Reading an antibody interface on a HicB-like antitoxin

The surface covered here belongs to a HicB-like antitoxin domain protein from Enterobacterales. It takes in several strands bearing both acidic and hydrophobic side chains, the loops beside them, and part of a helix. The binder is an antibody Fv. All structures and outcomes are computed, with effects on binding predicted from modelled interfaces and never measured.

Target sequence: MLYPAFIEIDTDGTASGWFPDVDGCIFAGKDIDEACADAASAIRAHFEALVENELKIPAPKPMQEHIIANAAEYTGGQWAVINVDGNQVN

Starting design: VH: QVHLVQSGSELKKPGASVKVSCKASGYTFTDDYMKWVRQAPGQGLEWMGWINVGTGLPAYAQGFTGRFVFSLDTSVDTAFLEISSLKTEDTGIYYCATAGSSDVSSSSLDRFILDVWGRGTLVTVSS VL: QSVLTQPPSASGTPGQSVNISCSGSSSDTGIILVYWYQQLPGTAPKLLIYRNKKRPSGVPDRFSGSKSDTSASLAISGLRSEDEADYYCATLLGSKNKWLFGGGTKLTVL

A model of the two together, with the target as the first chain:
């Protein structure tokens, strides 16, 4: 499944962000490429913890719904889409 | 105003149990994480872990996965740390902390910040 | 396992500037988002700097943070006697959603 991630980039190139659909899942990197790699790792680890604790994995919403719901939070950054389908053979 | 009130000092013998409380006020308790930090006498800060107050999902740092339990009573906006089979090495001050108000940025990155701290609960384990 | 290294002590006189360093253990991955805490004697820690260089409301601008690839620094300018405290760097390990604290630096104001 594809999850939108919002990424803020600082003046020194440091990138950090979160998944609007996945409460408490954050990531960071020295640049946007490293931040996206950390994002994929963070969301997979987060979902494993949810499953281990018998909690429901949240479904992704289109990024447009997030922008409409809270436009002020999603200014000055970039969107990425992270694939979290751990079942790669399906 | 965001505020964390911790329970009072505890004097225990090895093998006993203790339950430290952390009562929150001034923010929506279920929208945040409650973080726990230990400080042994004369030592630095030690990360213990957190609990997601909205889901009840705990995460424990390495070394805190056995005798240490985070729990909640959301009806009274209170988080708890329980330590079983106390050892003398468990002596220290136990802090709760939260992001609380939006004094820092409202970015979701800031939900994990240790911005508002309780005053700490001294737990002394002595024979 | 990642470790944040701080000097165990630092000192300065009133009006001077002091820097407190914070270094990652190794490799190019340890220090991305850095936080600084002040702990006055007998009190809980107080957040000074978040996300490398940002200050919470009420923290004066004589406290500033900076970061390079493998290290971070807290600078305190216009040093005052009330700045005598322990200072901790911390990093949030994004993919692990957990904190790593430095060992702390005891600042003495002479």
């Amino acid at each position: 499944m594809l999850y939108p991630a919002f990424i803020e980039i600082d003046t020194d190139g440091t990138a950090s962000g979160w998944f609007p659909d996945v409460d408490g899942c954050i990531f960071a990197g020295k640049d946007i490429d490293e931040a996206c790699a950390d994002a994929a790792s963070a969301i997979r680890a987060h979902f494993e913890a949810l499953v281990e604790n018998e909690l429901k994995i949240p479904a992704p919403k289109p990024m447009q719904e997030h922008i409409i719901a809270n436009a002020a939070e999603y200014t000055g950054g970039q969107w990425a889409v992270i694939n979290v389908d751990g079942n790669q053979v399906n | 105003q965001v505020h964390l009130v911790q329970s009072g000092s505890e004097l225990k013998k090895p093998g006993a149990s203790v339950k430290v409380s952390c009562k929150a006020s001034g923010y929506t308790f279920t929208d945040d994480y409650m973080k726990w930090v230990r400080q042994a006498p004369g030592q630095g800060l030690e990360w213990m872990g957190w609990i997601n107050v909205g889901t009840g999902l705990p995460a424990y740092a390495q070394g805190f996965t056995g005798r240490f339990v985070f729990s909640l009573d959301t009806s009274v906006d209170t988080a708890f740390l329980e330590i079983s089979s106390l050892k003398t090495e468990d002596t220290g001050i136990y802090y709760c902390a939260t992001a609380g108000s939006s004094d820092v940025s409202s970015s979701s990155l800031d939900r994990f910040i240790l911005d508002v701290w309780g005053r700490g609960t001294l737990v002394t384990v002595s024979s | 396992q990642s470790v944040l290294t701080q000097p165990p002590s630092a000192s300065g006189t009133p009006g001077q500037s002091v820097n407190i360093s914070c270094s990652g253990s190794s490799s190019d991955t340890g220090i991305i988002l850095v936080y600084w805490y002040q702990q006055l004697p007998g009190t809980a820690p107080k957040l000074l700097i978040y996300r490398n260089k940002k200050r919470p409301s009420g923290v004066p601008d004589r406290f500033s943070g900076s970061k390079s690839d493998t290290s971070a620094s807290l600078a305190i300018s216009g040093l005052r006697s009330e700045d005598e405290a322990d200072y901790y760097c911390a990093t949030l390990l994004g993919s692990k959603n957990k904190w790593l604290f430095g060992g702390g630096t005891k600042l003495t104001v002479l």

Numbering runs sequentially along each chain instead of following an antibody scheme. Binder residues are marked VH or VL, and unmarked residues belong to the target.

At the start, CDR-H3 lies against Trp18 and Ile26, CDR-H2 reaches Asn53 and Leu55, and CDR-L2 meets Glu8 and Asp10. Each step is made on the current lead and compared with it.

Q: What happens with VH Tyr33Phe and VH Asp115Gly together?

A: The modelled interface improves, and both swaps carry forward. In CDR-H1, VH Phe33 packs against Gly24 as tyrosine did, so the hydroxyl seems dispensable. VH position 115, in CDR-H3, has no steady target contact before or after. Elsewhere, VH Leu57 gains Leu50 and framework residue VL Lys67 hydrogen-bonds to Thr14. Neither swap can be credited alone.

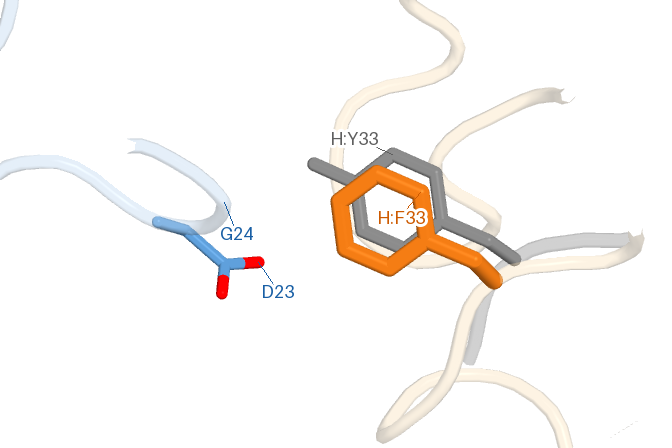
VH Tyr33Phe beside Asp23 and Gly24, with the old side chain gray, the new one orange and target residues blue. These views use one predicted model apiece and draw its polar contacts as dashes; the text goes by what most predictions agree on, which may be fewer bonds.

Q: How do VH Ser108Pro and VL Lys53Arg fare?

A: Predicted binding is stronger, and the pair joins the current lead. In CDR-H3, VH Pro108 gives up serine's hydrogen bonds to Glu73 but packs against both Glu73 and Trp18. In CDR-L2, VL Arg53 keeps the Asp10 salt bridge and trades a hydrogen bond to Thr11 for a salt bridge with Asp12. Proline may steady the loop, and arginine's broad charged tip suits clustered acids, but their contributions are not separated.

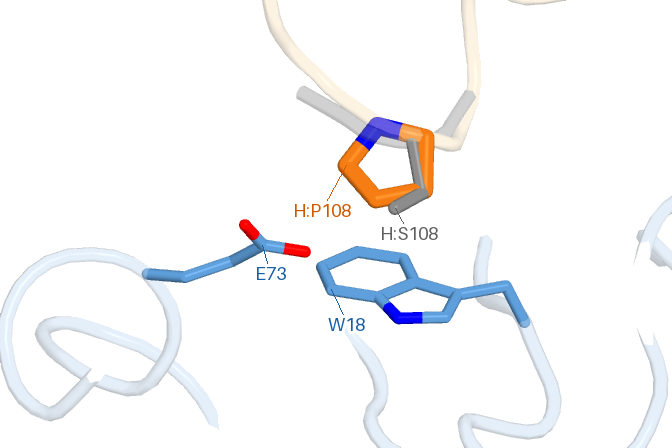
VH Ser108Pro with Trp18 and Glu73.

Q: What does VH Leu109Thr do?

A: The modelled interface deteriorates sharply, so leucine stays. This CDR-H3 leucine lies along the strand at Ser16, Gly17 and Trp18. Threonine retains the latter two and touches Ile26, but loses Ser16. Glycine leaves room on a strand's surface, and a shorter, more polar side chain probably fills it less well.

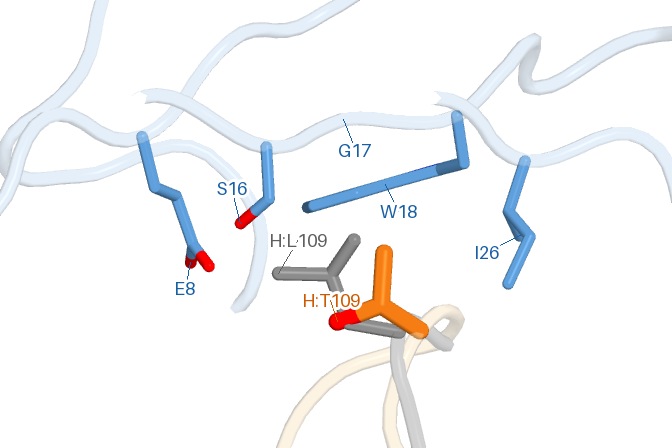
VH Leu109Thr among Ser16, Gly17, Trp18 and Ile26.

Q: What about VH Asn52Asp with VH Leu57Phe, both in CDR-H2?

A: The predicted effect is negative, and the pair is dropped. VH Asn52 loses its hydrogen bond to Asp23 on becoming aspartate, plausibly because like charges repel. VH Leu57 had contacted Ala49, Leu50, Asn53 and Leu55, whereas phenylalanine keeps only Asn53. Packing on Gly24 and Ile26 also thins elsewhere. Either swap could be responsible.

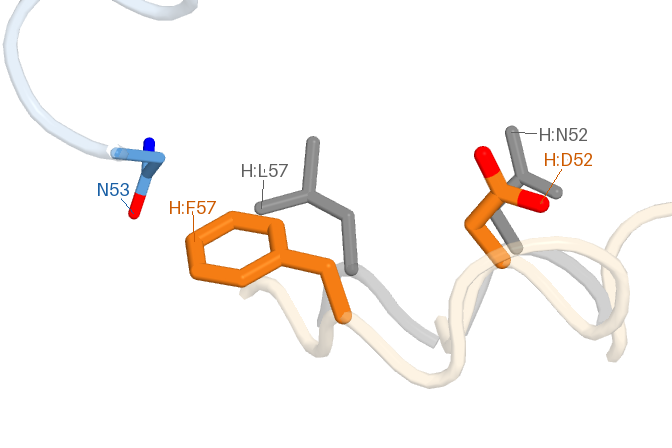
VH Asn52Asp and VH Leu57Phe with Asn53, the old binder laid onto the new pose.

Q: How does VH Phe33Leu compare?

A: Predicted binding is about the same, and phenylalanine is retained. Leucine loses the steady contact with Gly24, which suggests that this contact contributes little.

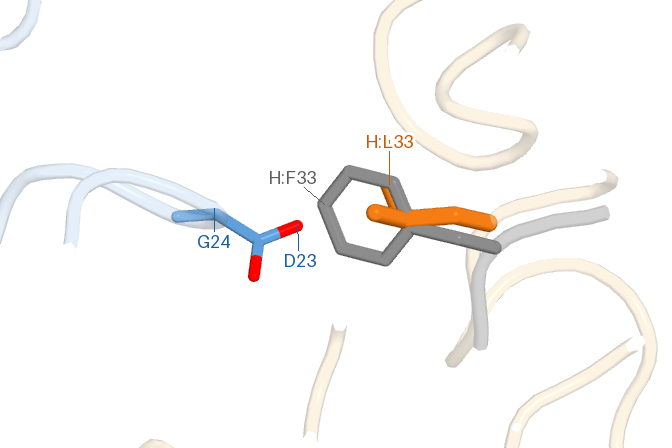
VH Phe33Leu near Asp23 and Gly24.

Q: What comes of VH Phe112Tyr with VL Leu92Asn?

A: This variant is expected to be a weaker binder and is set aside. In CDR-H3, VH Tyr112 preserves phenylalanine's packing on Gly24 and Ile26 and adds hydrogen bonds to the backbone of Gly24 and Cys25. In CDR-L3, VL Asn92 only grazes Ile26, where leucine had packed. Both swaps bring polar groups near a hydrophobic side chain, and the new bonds may not repay the cost of shedding water.

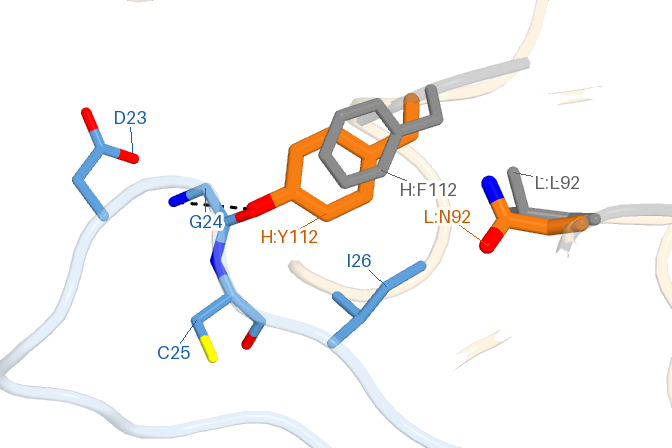
VH Phe112Tyr and VL Leu92Asn around Gly24, Cys25 and Ile26.

Q: What is the effect of VL Gly94Ser?

A: The modelled interface holds level, and the current lead stands. This CDR-L3 glycine only brushed the target, while serine packs on Ile26 and hydrogen-bonds to Asp38. Neighbouring VL Ser95 loses Ser41 and Ala42, however, so gains and losses may cancel.

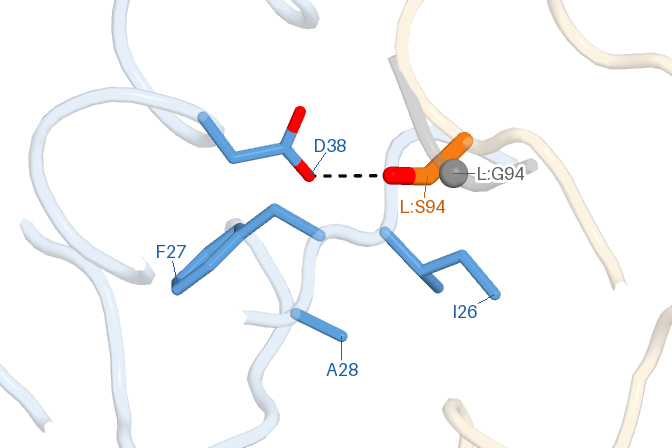
VL Gly94Ser with Ile26, Phe27, Ala28 and Asp38.

Q: And VH Phe112Tyr paired with VL Asn52Ile?

A: Predicted binding is weaker, so neither swap is kept. VH Tyr112 again maintains its packing and bonds to the Gly24 backbone. In CDR-L2, VL Ile52 packs on Thr14, which asparagine had hardly reached, while VL Ser95 loses Ala42. Tyrosine is common to this setback and the earlier one, making it suspect, though it is not tested alone.

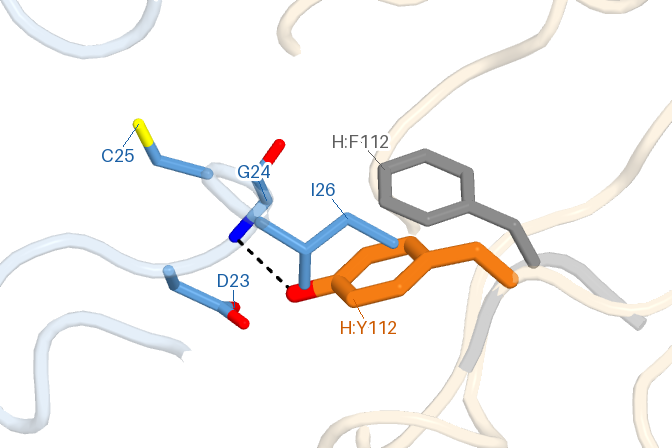
VH Phe112Tyr beside Asp23, Gly24, Cys25 and Ile26.

Q: What does VL Leu92Val do on its own?

A: The predicted effect is positive, and valine enters the current lead. The smaller side chain loses steady contact with Ile26, and VL Ser95 loses Ser41, so the contacts do not explain the gain. A compact hydrophobic residue might simply fit CDR-L3 better.

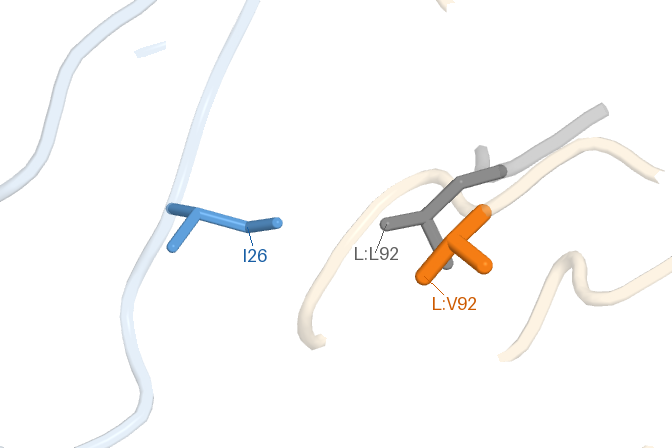
VL Leu92Val with Ile26.

Q: How do VH Val53Ala and VH Gly54Lys fare together?

A: Predicted binding is essentially unchanged, and the pair is not adopted. Neither CDR-H2 position had a steady target contact. VH Ala53 still has none, and VH Lys54 only skims Asp23, forming no salt bridge despite the opposite charge. VL Ser95 regains Ser41.

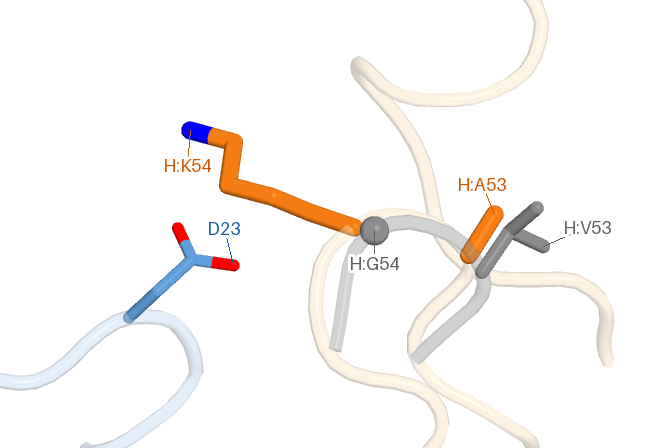
VH Val53Ala and VH Gly54Lys with Asp23.

Q: What about VH Val53Ala alone?

A: The predicted effect is neutral, so valine remains. Neither side chain steadily contacts the target, consistent with a position outside the working interface.

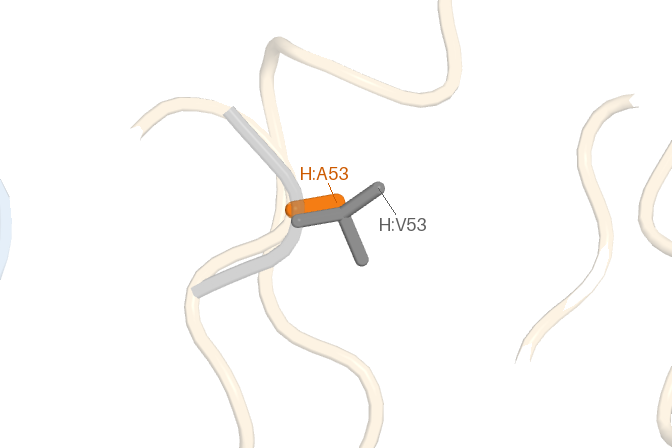
VH Val53Ala, with no target residue close enough to draw.

Q: What follows from VH Leu57Ile with VH Leu109Pro?

A: The design is expected to be a much weaker binder, and both leucines stay. VH Leu57 spanned His46, Ala49, Leu50, Asn53 and Leu55, but isoleucine holds only Asn53. VH Pro109 keeps Trp18 and touches Glu73 while losing Ser16, Gly17 and Ile26. The pose shifts, and the hydrogen bond from VH Asn52 to Asp23 disappears. Both replacements are hydrophobic, so shape probably matters, though the blame cannot be divided.

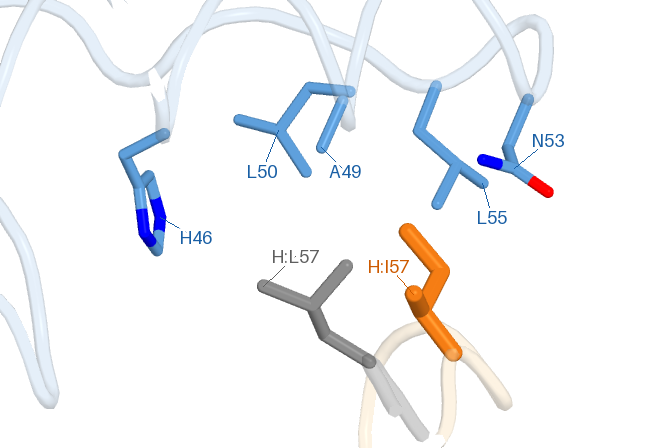
VH Leu57Ile with His46, Ala49, Leu50, Asn53 and Leu55.

Q: Does VH Ser101Gly make a difference?

A: Predicted binding hardly moves, and serine stays. This CDR-H3 position has no steady target contact in either form. VH Leu57 loses His46, apparently at little cost.

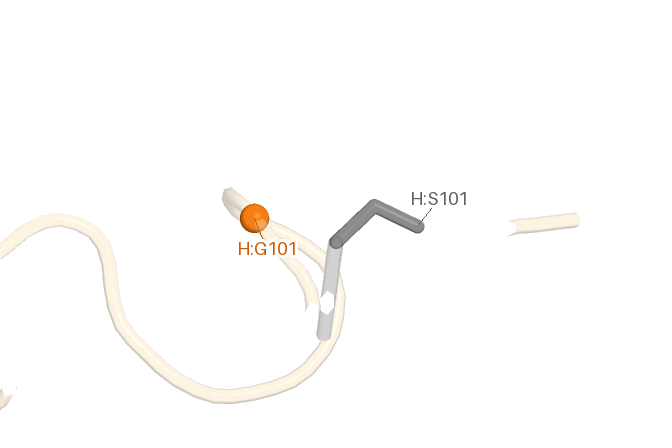
VH Ser101Gly, with no target residue in drawing range.

Q: What happens with VH Leu57Tyr?

A: The predicted effect is strongly negative, and the swap is discarded. Tyrosine keeps Leu50 and Leu55 but loses His46, Ala49 and Asn53, and adjacent VH Pro58 also comes off Asn53. This single swap isolates the position's importance. Leucine's branched tip seems to fit the helix and adjoining loop in a way that a flat ring cannot.

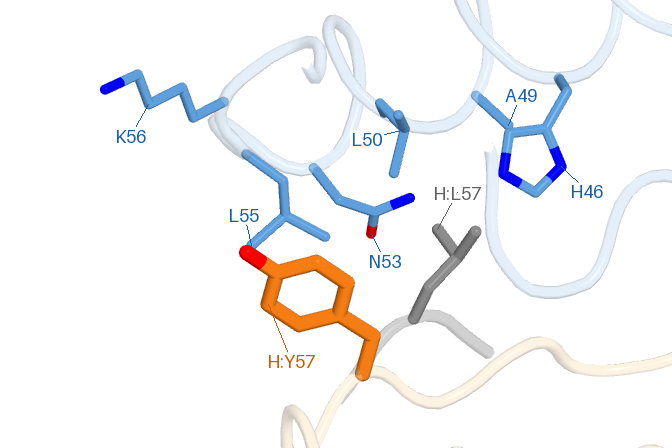
VH Leu57Tyr among His46, Ala49, Leu50, Asn53 and Leu55.

Q: How does VH Phe112Val with VL Leu33Asn turn out?

A: The modelled interface is about as good as before, leaving the current lead in place. VH Val112 keeps Ile26 but loses Gly24. In CDR-L1, VL Asn33 replaces packing on Ser16 and Ala28 with a hydrogen bond to Ser16. VL also gains polar contacts with Asp10 and Asp38, which may offset the lost packing.

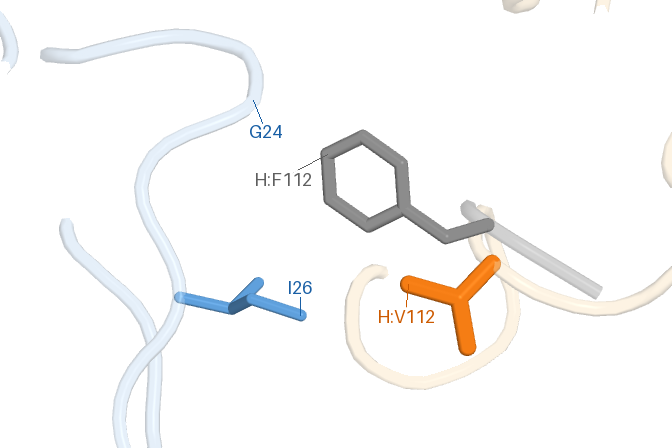
VH Phe112Val with Gly24 and Ile26.

Q: What do VH Leu57Asn and VH Arg111Ala do?

A: Predicted binding is far weaker, and both are dropped. VH Asn57 has no steady contact with the patch that leucine covered, and VH Ala111, in CDR-H3, cannot make arginine's salt bridge with Asp23. New VL contacts with Ile26 and His46 do not make up the difference. With both interactions gone at once, the cost of each is unknown.

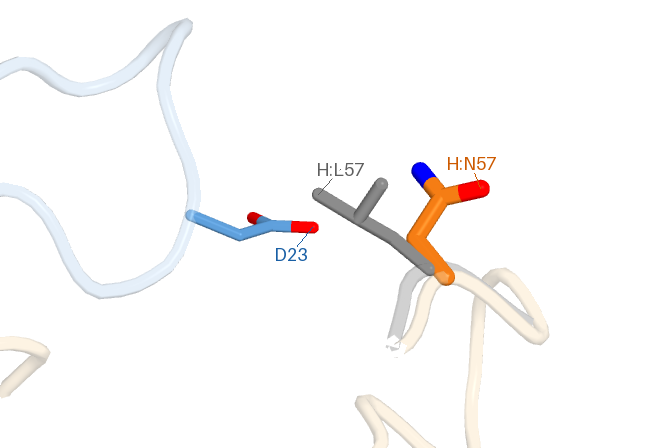
VH Leu57Asn with Asp23, the old binder laid onto the new pose.

Q: What is the result of VL Leu33Ile?

A: There is no clear change in predicted binding, so leucine is kept. Isoleucine holds Ser16 and loses Ala28. VL Ile32 trades Lys30 for Thr14, and hydrogen bonds to Asp10 and Glu73 appear elsewhere. This part of the interface seems able to rearrange cheaply.

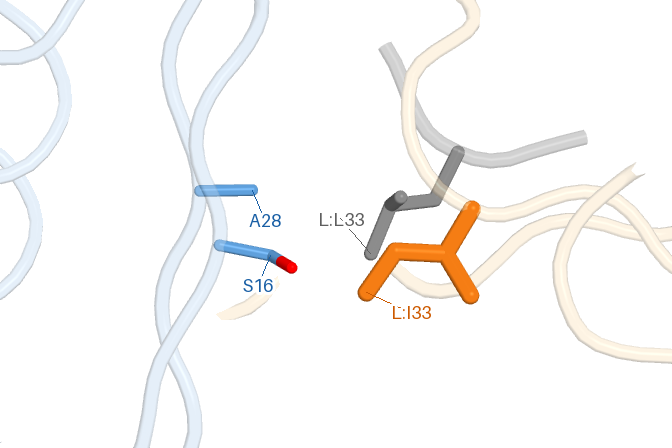
VL Leu33Ile with Ser16 and Ala28.

The best design overall carries VH Tyr33Phe, VH Ser108Pro, VH Asp115Gly, VL Lys53Arg and VL Leu92Val. It is expected to be a much stronger binder than the start, although its modelled interface is only moderately certain.

Final design: VH: QVHLVQSGSELKKPGASVKVSCKASGYTFTDDFMKWVRQAPGQGLEWMGWINVGTGLPAYAQGFTGRFVFSLDTSVDTAFLEISSLKTEDTGIYYCATAGSSDVSSSPLDRFILGVWGRGTLVTVSS VL: QSVLTQPPSASGTPGQSVNISCSGSSSDTGIILVYWYQQLPGTAPKLLIYRNRKRPSGVPDRFSGSKSDTSASLAISGLRSEDEADYYCATVLGSKNKWLFGGGTKLTVL

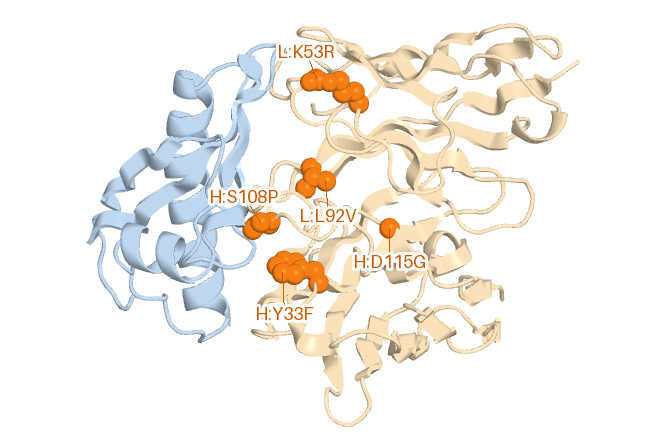
The whole final complex, with the target pale blue, the binder pale orange and side chains that differ from the start as orange spheres.

The predictions favor two leucines above all: VH Leu57 against the patch from His46 to Leu55, and VH Leu109 across Ser16, Gly17, Trp18 and Ile26. Around them they favor VH Pro108 on Trp18, a nonpolar side chain such as VH Phe112 on Ile26, and a compact valine at VL position 92. The target's acids are best met, in these models, by positive charges and hydrogen-bond donors: VH Arg111 and VH Asn52 at Asp23, VL Arg51 at Glu8, VL Arg53 at Asp10, and VL Lys67 at Asp12. Position 33 in either chain looks more forgiving.

The predictions argue most firmly against replacing either key leucine. On evidence from paired swaps only, they also discourage tyrosine at VH position 112, an acid facing Asp23, and removing the arginine that pairs with it.